Q: The target is a PIN domain-containing protein from Acidobacteriota: MNIYLDACCLNRLTDDQNQPRIREEAAAVERVFKLVRDGTVQWISSDALADEIDRNPDLERKSGNVALLALASEIIEENDQIAHRAKALHKAGYGVFDALHLACAEAARVDVMLTTDDRFVRKASRGDGRPRVAVRNPLFWSQENSP

The starting antibody Fv is: VH: EVQLQQSGPELVKPGASVKMSCKASGYTFTSYEVHWVKQKPGQGLEWIGYIDPSNGETKYNEKFKGKATLTSDKSSSTAYMELSSLTSEDSAVYYCARGYTMKYWGQGTLVTVSA VL: DIVMTQSPATLSVTPGDRVSLSCRASQSVDFDLHWYRQKSHESPRLLIKYALIRASGIPSRFSGSGSGSDFTLSINSVEPEDVGVYYCQNSYDVPYTFGSGTKLEIK

The predicted pose of the binder on its target:
């Protein structure tokens, strides 16, 4: 099983844990990374995610996310098919980073893309831009894929 | 590593044609457009057009239609540009660049049109 | 054709200065705007793609902002190696026009 993660998922691990939903999502992301370390799932990442991580001004969060990125089994490079698809997704209402991530996930033919951004999940679930990959919150996805 | 190796400088007479090459390596040639850009000495960049090596599709800046012809050869991973009916206005460095965002550039081919 | 207007034409700065380079499109180009730097006697180098996204290997002192028709490239602490001409380029519609450039110089 191949998965794609966005920056929101990674950042959840270092977000303020005072809110119950954030703690639950962080725990879910930890379970996802356990599956990646165990080899149960394969994390396919991209240079778009690497770029987004590098832009983070919080040096400790950036350093932690760079270390996590080393667990990805593949880092795909944006090609022109991805660029044109991202442009179409952006015109359908996704932000520029979200559109690139979804286009990368589609090109990699992952089984699911995971994000903690509920607006992103809602846009994809109602079919905006006719996404070819399911976009899910790791909280619910990890419950379905835990022994 | 990604490389675009362009053919060497050309000294040509007005009215002639010149065909230059851009040899790609280090990536899947058919996955990226090849763009061409003109730069006259001491001046800015001017987009000429692109070719999609996967299907041979081209797009041109209207200014260069009839002047430039873009082709490619999948088997040698090489893109070509031919400039016809050369005038002194065609004296420039010509770059090839990989992809929609033009991340990787060749070293340039200098064309000098001298009467 | 979409016209890309860059200002200033020349910018003279001291190392450590924060600078902003402007690019204005004659119509909306959405996020299909890219920034390049060309050093003397070199090929251009991609700095920022899609107005916002730093290319791999580009130092964090470079950042892009804007959308639609008004765009800015920022360098938060200029270094001597940043000398060169900076170009913006639209890729919204053919032709994929470049701006006229901003020359960055060290005093």
């Amino acid at each position: 099983m191949n998965i794609y993660l966005d920056a929101c998922c990674l950042n959840r691990l270092t977000d303020d844990q005072n809110q119950p939903r954030i703690r639950e999502e962080a725990a879910a992301v930890e379970r996802v990374f356990k599956l990646v370390r165990d080899g149960t799932v394969q994390w396919i990442s991209s240079d778009a995610l690497a770029d987004e991580i590098d832009r983070n001004p919080d040096l400790e969060r950036k350093s932690g996310n760079v270390a996590l990125l080393a667990l990805a089994s593949e880092i795909i490079e944006e090609n022109d098919q991805i660029a044109h698809r991202a442009k179409a997704l952006h015109k359908a209402g996704y932000g520029v980073f979200d559109a690139l991530h979804l286009a990368c996930a589609e090109a990699a033919r992952v089984d699911v893309m995971l994000t903690t951004d509920d607006r992103f999940v809602r846009k994809a679930s109602r079919g905006d831009g006719r996404p070819r990959v399911a976009v899910r919150n790791p909280l619910f996805w990890s419950q379905e894929n835990s022994p | 590593e990604v490389q675009l190796q362009q053919s060497g400088p050309e000294l040509v007479k007005p009215g002639a044609s010149v065909k230059m090459s851009c040899k790609a390596s280090g990536y899947t040639f058919t996955s990226y457009e090849v763009h061409w850009v003109k730069q006259k000495p001491g001046q800015g960049l001017e987009w000429i057009g692109y070719i999609d090596p996967s299907n041979g599709e081209t797009k041109y800046n209207e200014k260069f239609k009839g002047k430039a012809t873009l082709t490619s050869d999948k088997s040698s991973s090489t893109a070509y540009m031919e400039l016809s009916s050369l005038t002194s206005e065609d004296s420039a460095v010509y770059y090839c660049a990989r992809g929609y965002t033009m991340k990787y550039w060749g070293q340039g081919t200098l064309v000098t049109v001298s009467a | 054709d979409i016209v890309m207007t860059q200002s200033p034409a020349t910018l003279s700065v001291t190392p450590g200065d924060r600078v902003s380079l402007s690019c204005r499109a004659s119509q909306s180009v959405d996020f299909d705007l890219h920034w390049y730097r060309q050093k003397s006697h070199e090929s251009p180098r991609l700095l920022i793609k899609y107005a916002l996204i730093r290319a791999s290997g580009i130092p964090s002192r470079f950042s892009g902002s804007g959308s639609g028709s008004d765009f800015t490239l920022s360098i938060n602490s200029v270094e001597p190696e940043d000398v060169g001409v900076y170009y913006c380029q639209n890729s919204y519609d053919v032709p994929y026009t470049f701006g006229s450039g901003t020359k960055l110089e060290i005093k």

Where do they meet?

A: The site spans the target's helical residues D51, D54, R55, K62, D80, A83, K87, H90, V96, F97 and L100, and loop residues E77, E78 and N79. Numbering is sequential along each chain; antibody residues carry VH or VL, and all others are the target's. Every structure and binding effect here is computed, not measured in a laboratory.

Q: Can you help me understand how VH Y100S affects recognition?

A: Predicted recognition suffers. This CDR-H3 tyrosine rests against A83 and H84 and hydrogen-bonds to K87. Serine keeps the backbone bond to D80 and adds another, but apparently cannot make up for the ring's reach.

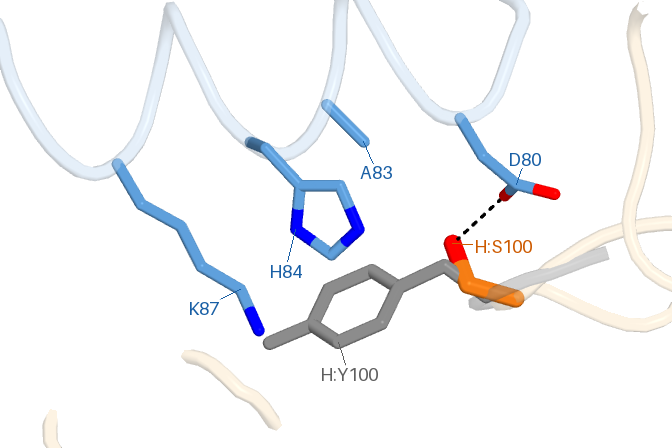
VH Y100S beside target D80, A83, H84 and K87, with the old side chain gray, the new one orange and target residues blue. Here and below, any dashes link polar atoms that lie close in one sampled model; the description keeps to bonds found in a majority of the models.

Q: What happens to binding with VL R54M?

A: It probably stays level. In CDR-L2, arginine forms a salt bridge and hydrogen bond with D54. Methionine instead leans against R55, which may offset the loss. The starting design remains the running best.

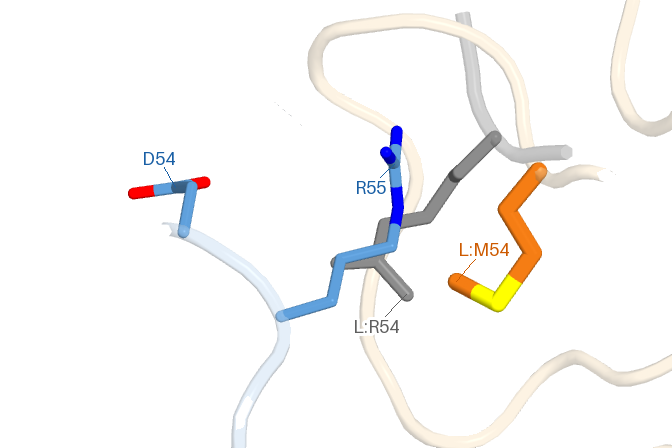
VL R54M near target D54 and R55.

Q: Is VH Y32M + VH Y100I stronger or weaker than the running best?

A: Far weaker, by prediction. VH Y32, in CDR-H1, bonds to the E78 backbone and touches N79, while VH Y100 covers A83 and H84. With both rings gone, no reliable placement emerges, and neither mutation can be blamed alone.

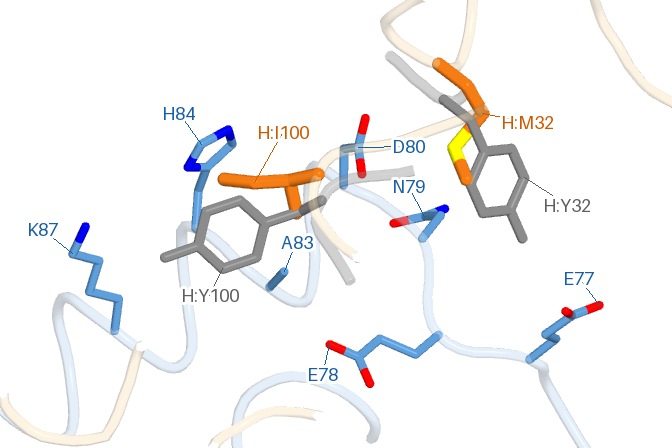
VH Y32M + VH Y100I with target E77 to D80, A83, H84 and K87.

Q: How does VL Y92D affect recognition?

A: Predicted recognition improves. This CDR-L3 position keeps its backbone bond to K87, and aspartate adds a salt bridge to K91. A negative charge plausibly suits these lysines. The mutant becomes the running best.

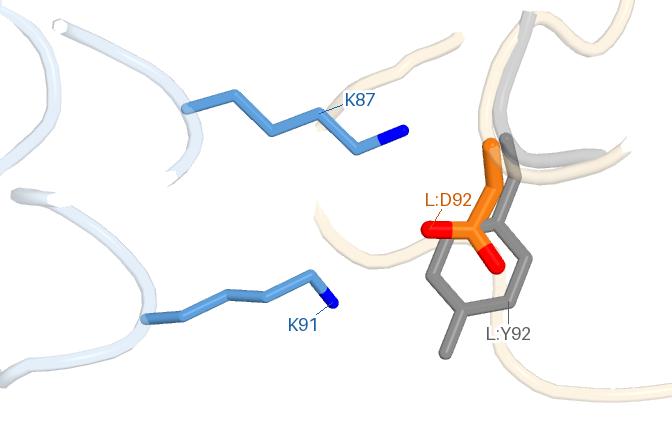
VL Y92D near target K87 and K91.

Q: What happens to binding with VH S31D?

A: It probably deteriorates. The CDR-H1 serine shares a backbone-to-backbone hydrogen bond with D80, whereas aspartate only grazes N79 and D80. Repulsion from this acidic stretch may be responsible.

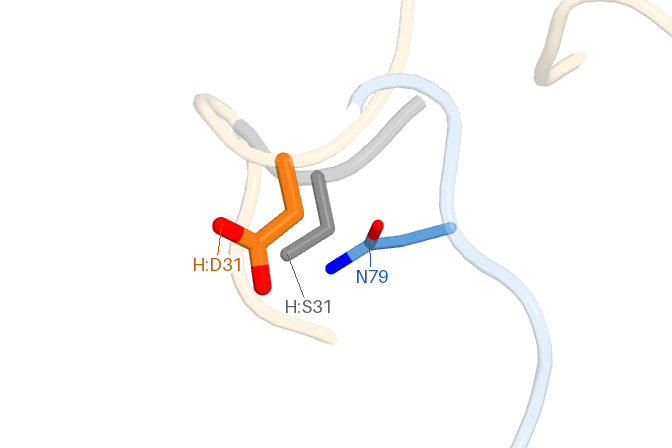
VH S31D near target N79.

Q: Does VL L52F make a stronger or weaker binder?

A: A stronger one, in the prediction. Phenylalanine retains leucine's backbone bond to R55 and also settles against R55, V96 and F97. Covering this largely hydrophobic patch seems to outweigh losses elsewhere, including the bridge from VL D92 to K91. It joins VL Y92D in the running best.

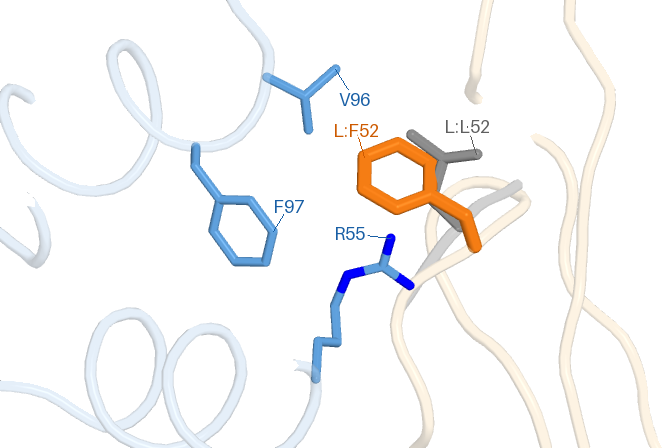
VL L52F beside target R55, V96 and F97.

Q: What is the effect of VH R98H on recognition?

A: Recognition is expected to suffer. Arginine, at the base of CDR-H3, forms a salt bridge with E77. Histidine, shorter and mostly uncharged, holds no lasting contact with the target, which likely explains the decline.

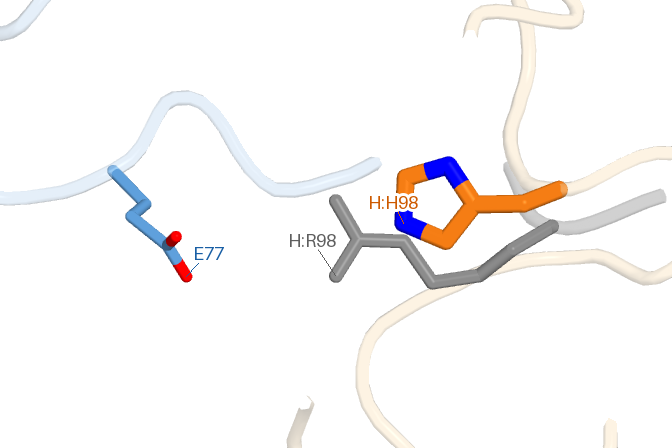
VH R98H near target E77.

Q: What happens when the binder carries VL I53A?

A: Binding probably deteriorates sharply. The CDR-L2 isoleucine fits against D51 and F97, while alanine merely brushes R55 and F97. Its bulk appears necessary to fill that space.

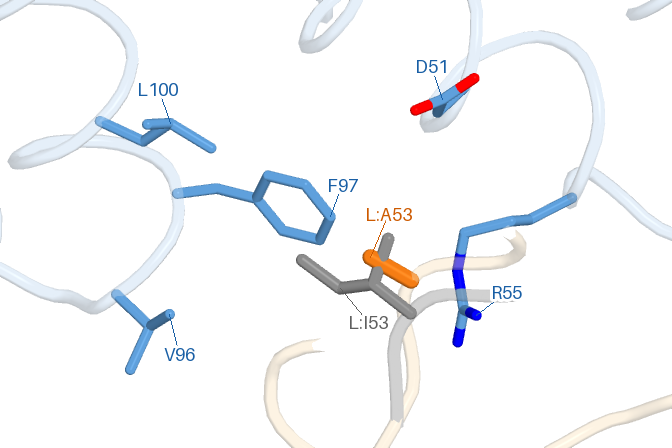
VL I53A among target D51, R55, V96, F97 and L100.

Q: Which describes VH G99H, stronger or weaker?

A: Much weaker, as modelled. This CDR-H3 glycine lies just within reach of D80, and with histidine the complex has no dependable arrangement. There may be no room for a ring, or the loop may need glycine's flexibility.

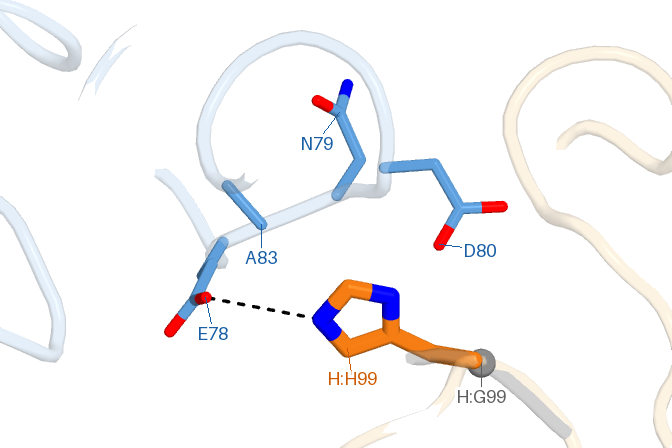
VH G99H near target E78, N79, D80 and A83.

Q: How do VH S31L + VL Y50S affect recognition?

A: Predicted recognition suffers greatly. VH L31 preserves the backbone bond to D80. The CDR-L2 tyrosine, however, bonds to E78 and lies against E78 and L100, and serine sustains none of this. That loss is a plausible cause, though the pairing prevents a firm attribution.

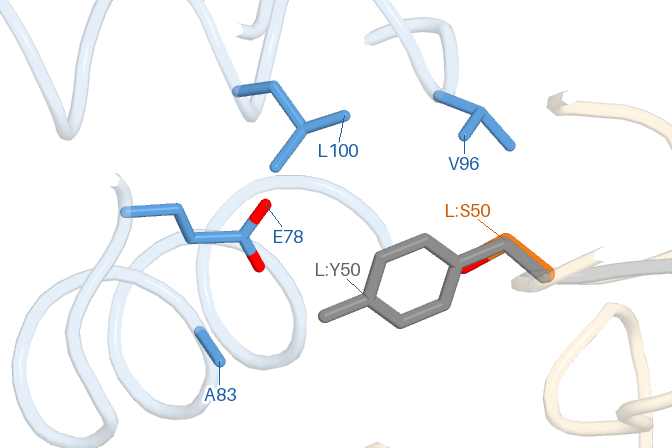
VL Y50S with target E78, A83, V96 and L100.

Q: What happens to binding with VH G99K?

A: It probably falls steeply. Where glycine only skims D80, lysine bonds to the E78 backbone, but VH Y32 loses its own bond there. Together with the histidine mutant, this suggests that large side chains disrupt the fit, even when their charge suits the target.

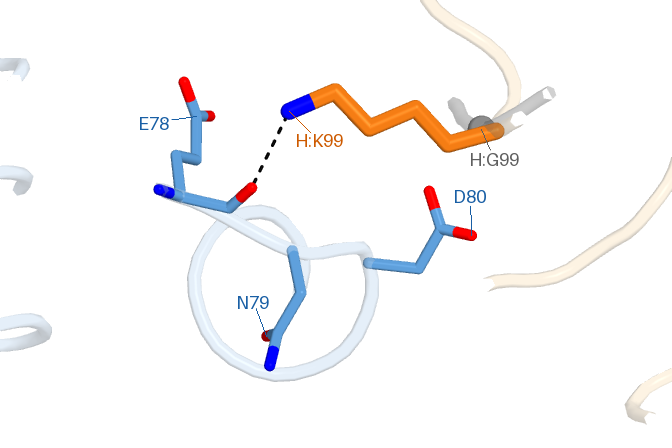
VH G99K near target E78, N79 and D80.

Q: Is VH Y32S + VH Y100K the stronger or the weaker binder?

A: The weaker, by prediction. Serine keeps a bond to E77 that VH Y32 makes in the running best, but loses the E78 and N79 contacts. Lysine forms a salt bridge with D80, giving up the backbone bond there and the H84 contact. The antibody shifts position, and the new charge pair seems not to replace the rings.

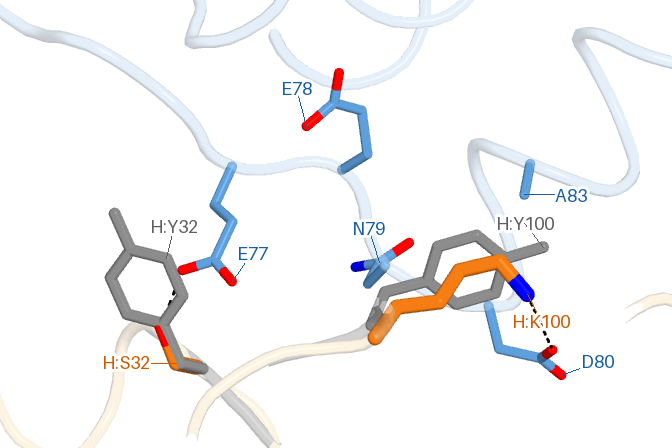
VH Y32S + VH Y100K with target E77 to D80 and A83, the old binder laid onto the new pose.

Q: What do VH E33K + VL S91A do to recognition?

A: Predicted recognition improves. The CDR-H1 glutamate bonds to H84 but sits close to the like-charged D80; lysine keeps only the backbone bond to D80. In CDR-L3, serine and alanine both scarcely reach K87. Relieved repulsion could explain the gain, although neither mutation appears alone. Both enter the running best.

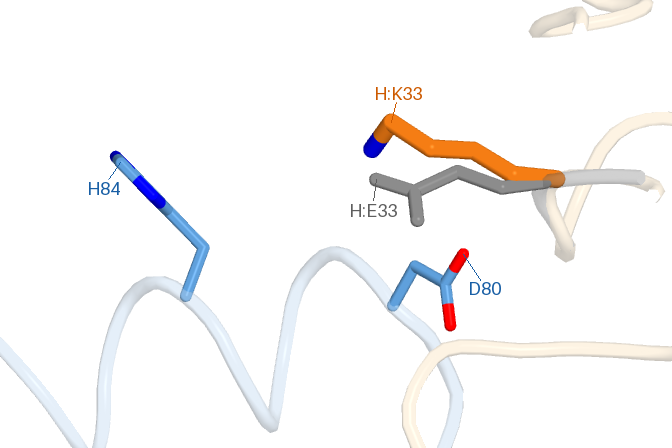
VH E33K near target D80 and H84.

Q: What happens to binding with VH T101L?

A: It probably holds level. In CDR-H3, leucine rests against E78, which threonine hardly reaches, and VH K103 gains a salt bridge to E77. The contacts do not explain why no benefit follows, and the running best stands.

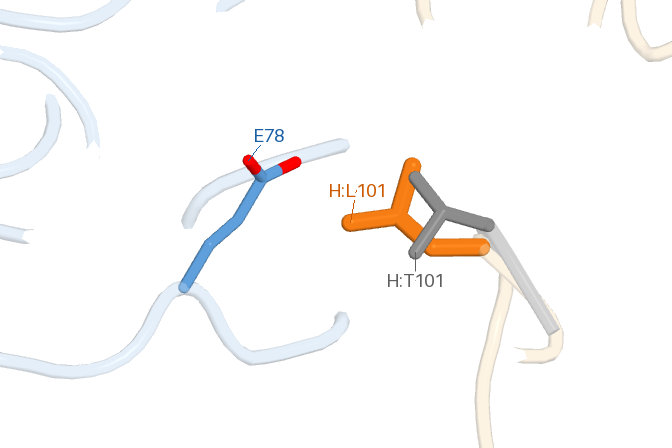
VH T101L beside target E78.

Q: Is VL F31S stronger or weaker?

A: Neither; it is predicted to bind about equally. The CDR-L1 phenylalanine lies against H90 and V96. Serine makes only glancing contact, and VL D30 loses its bond to H90, so these interactions seem to contribute little.

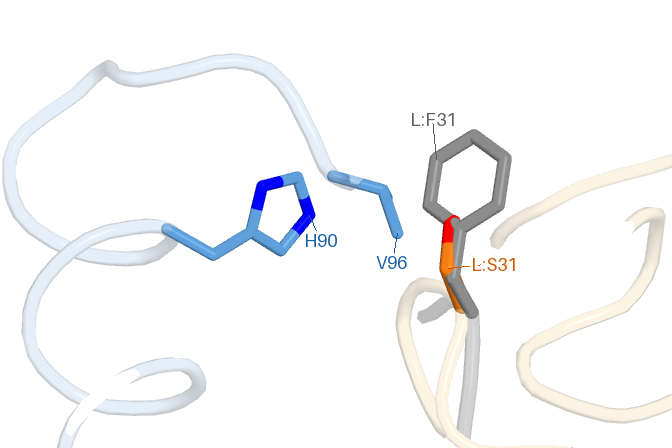
VL F31S near target H90 and V96.

Q: How does VL F31D affect recognition?

A: Predicted recognition is essentially unchanged. Aspartate touches V96, as phenylalanine does, and bonds to H90 in place of VL D30. The position appears tolerant, and the running best keeps phenylalanine.

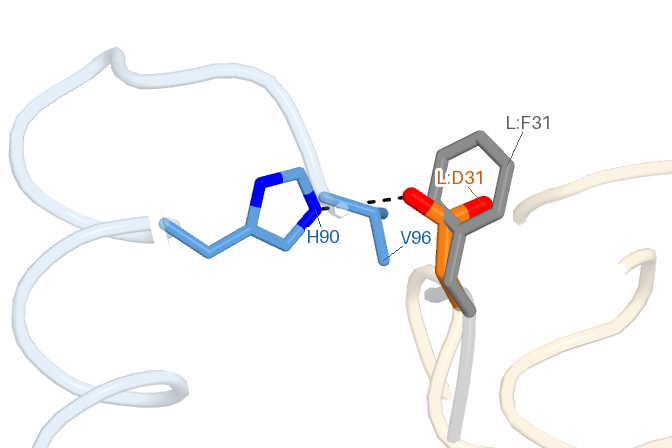
VL F31D near target H90 and V96.

Q: Which design is best overall?

A: The one carrying VH E33K + VL L52F + VL S91A + VL Y92D. It is predicted to bind far better than the start, with a confidently modelled interface.

Its sequence is: VH: EVQLQQSGPELVKPGASVKMSCKASGYTFTSYKVHWVKQKPGQGLEWIGYIDPSNGETKYNEKFKGKATLTSDKSSSTAYMELSSLTSEDSAVYYCARGYTMKYWGQGTLVTVSA VL: DIVMTQSPATLSVTPGDRVSLSCRASQSVDFDLHWYRQKSHESPRLLIKYAFIRASGIPSRFSGSGSGSDFTLSINSVEPEDVGVYYCQNADDVPYTFGSGTKLEIK

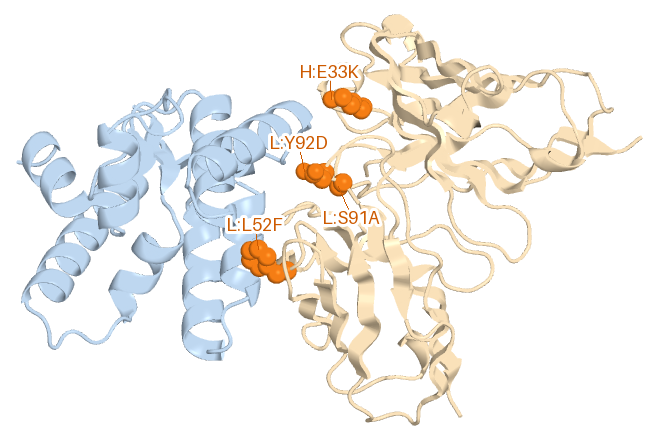
The whole final complex, with the target pale blue, the binder pale orange and side chains that differ from the start as orange spheres.

Q: What does this target want from a binder?

A: Along the acidic stretch from E77 to D80, the predictions favor arginine at VH 98, glycine at VH 99 and tyrosine at VH 100. Paired mutations also support tyrosines at VH 32 and VL 50, and lysine over glutamate at VH 33, with less certainty. Around F97 they favor hydrophobic bulk, with phenylalanine at VL 52 and isoleucine at VL 53, and near K87 they favor aspartate at VL 92.

VL 31, VL 54 and VH 101 tolerate the substitutions tried. The predictions argue against acidic side chains near D80, large residues at VH 99, and shrinking the side chains that cover A83, F97 and L100.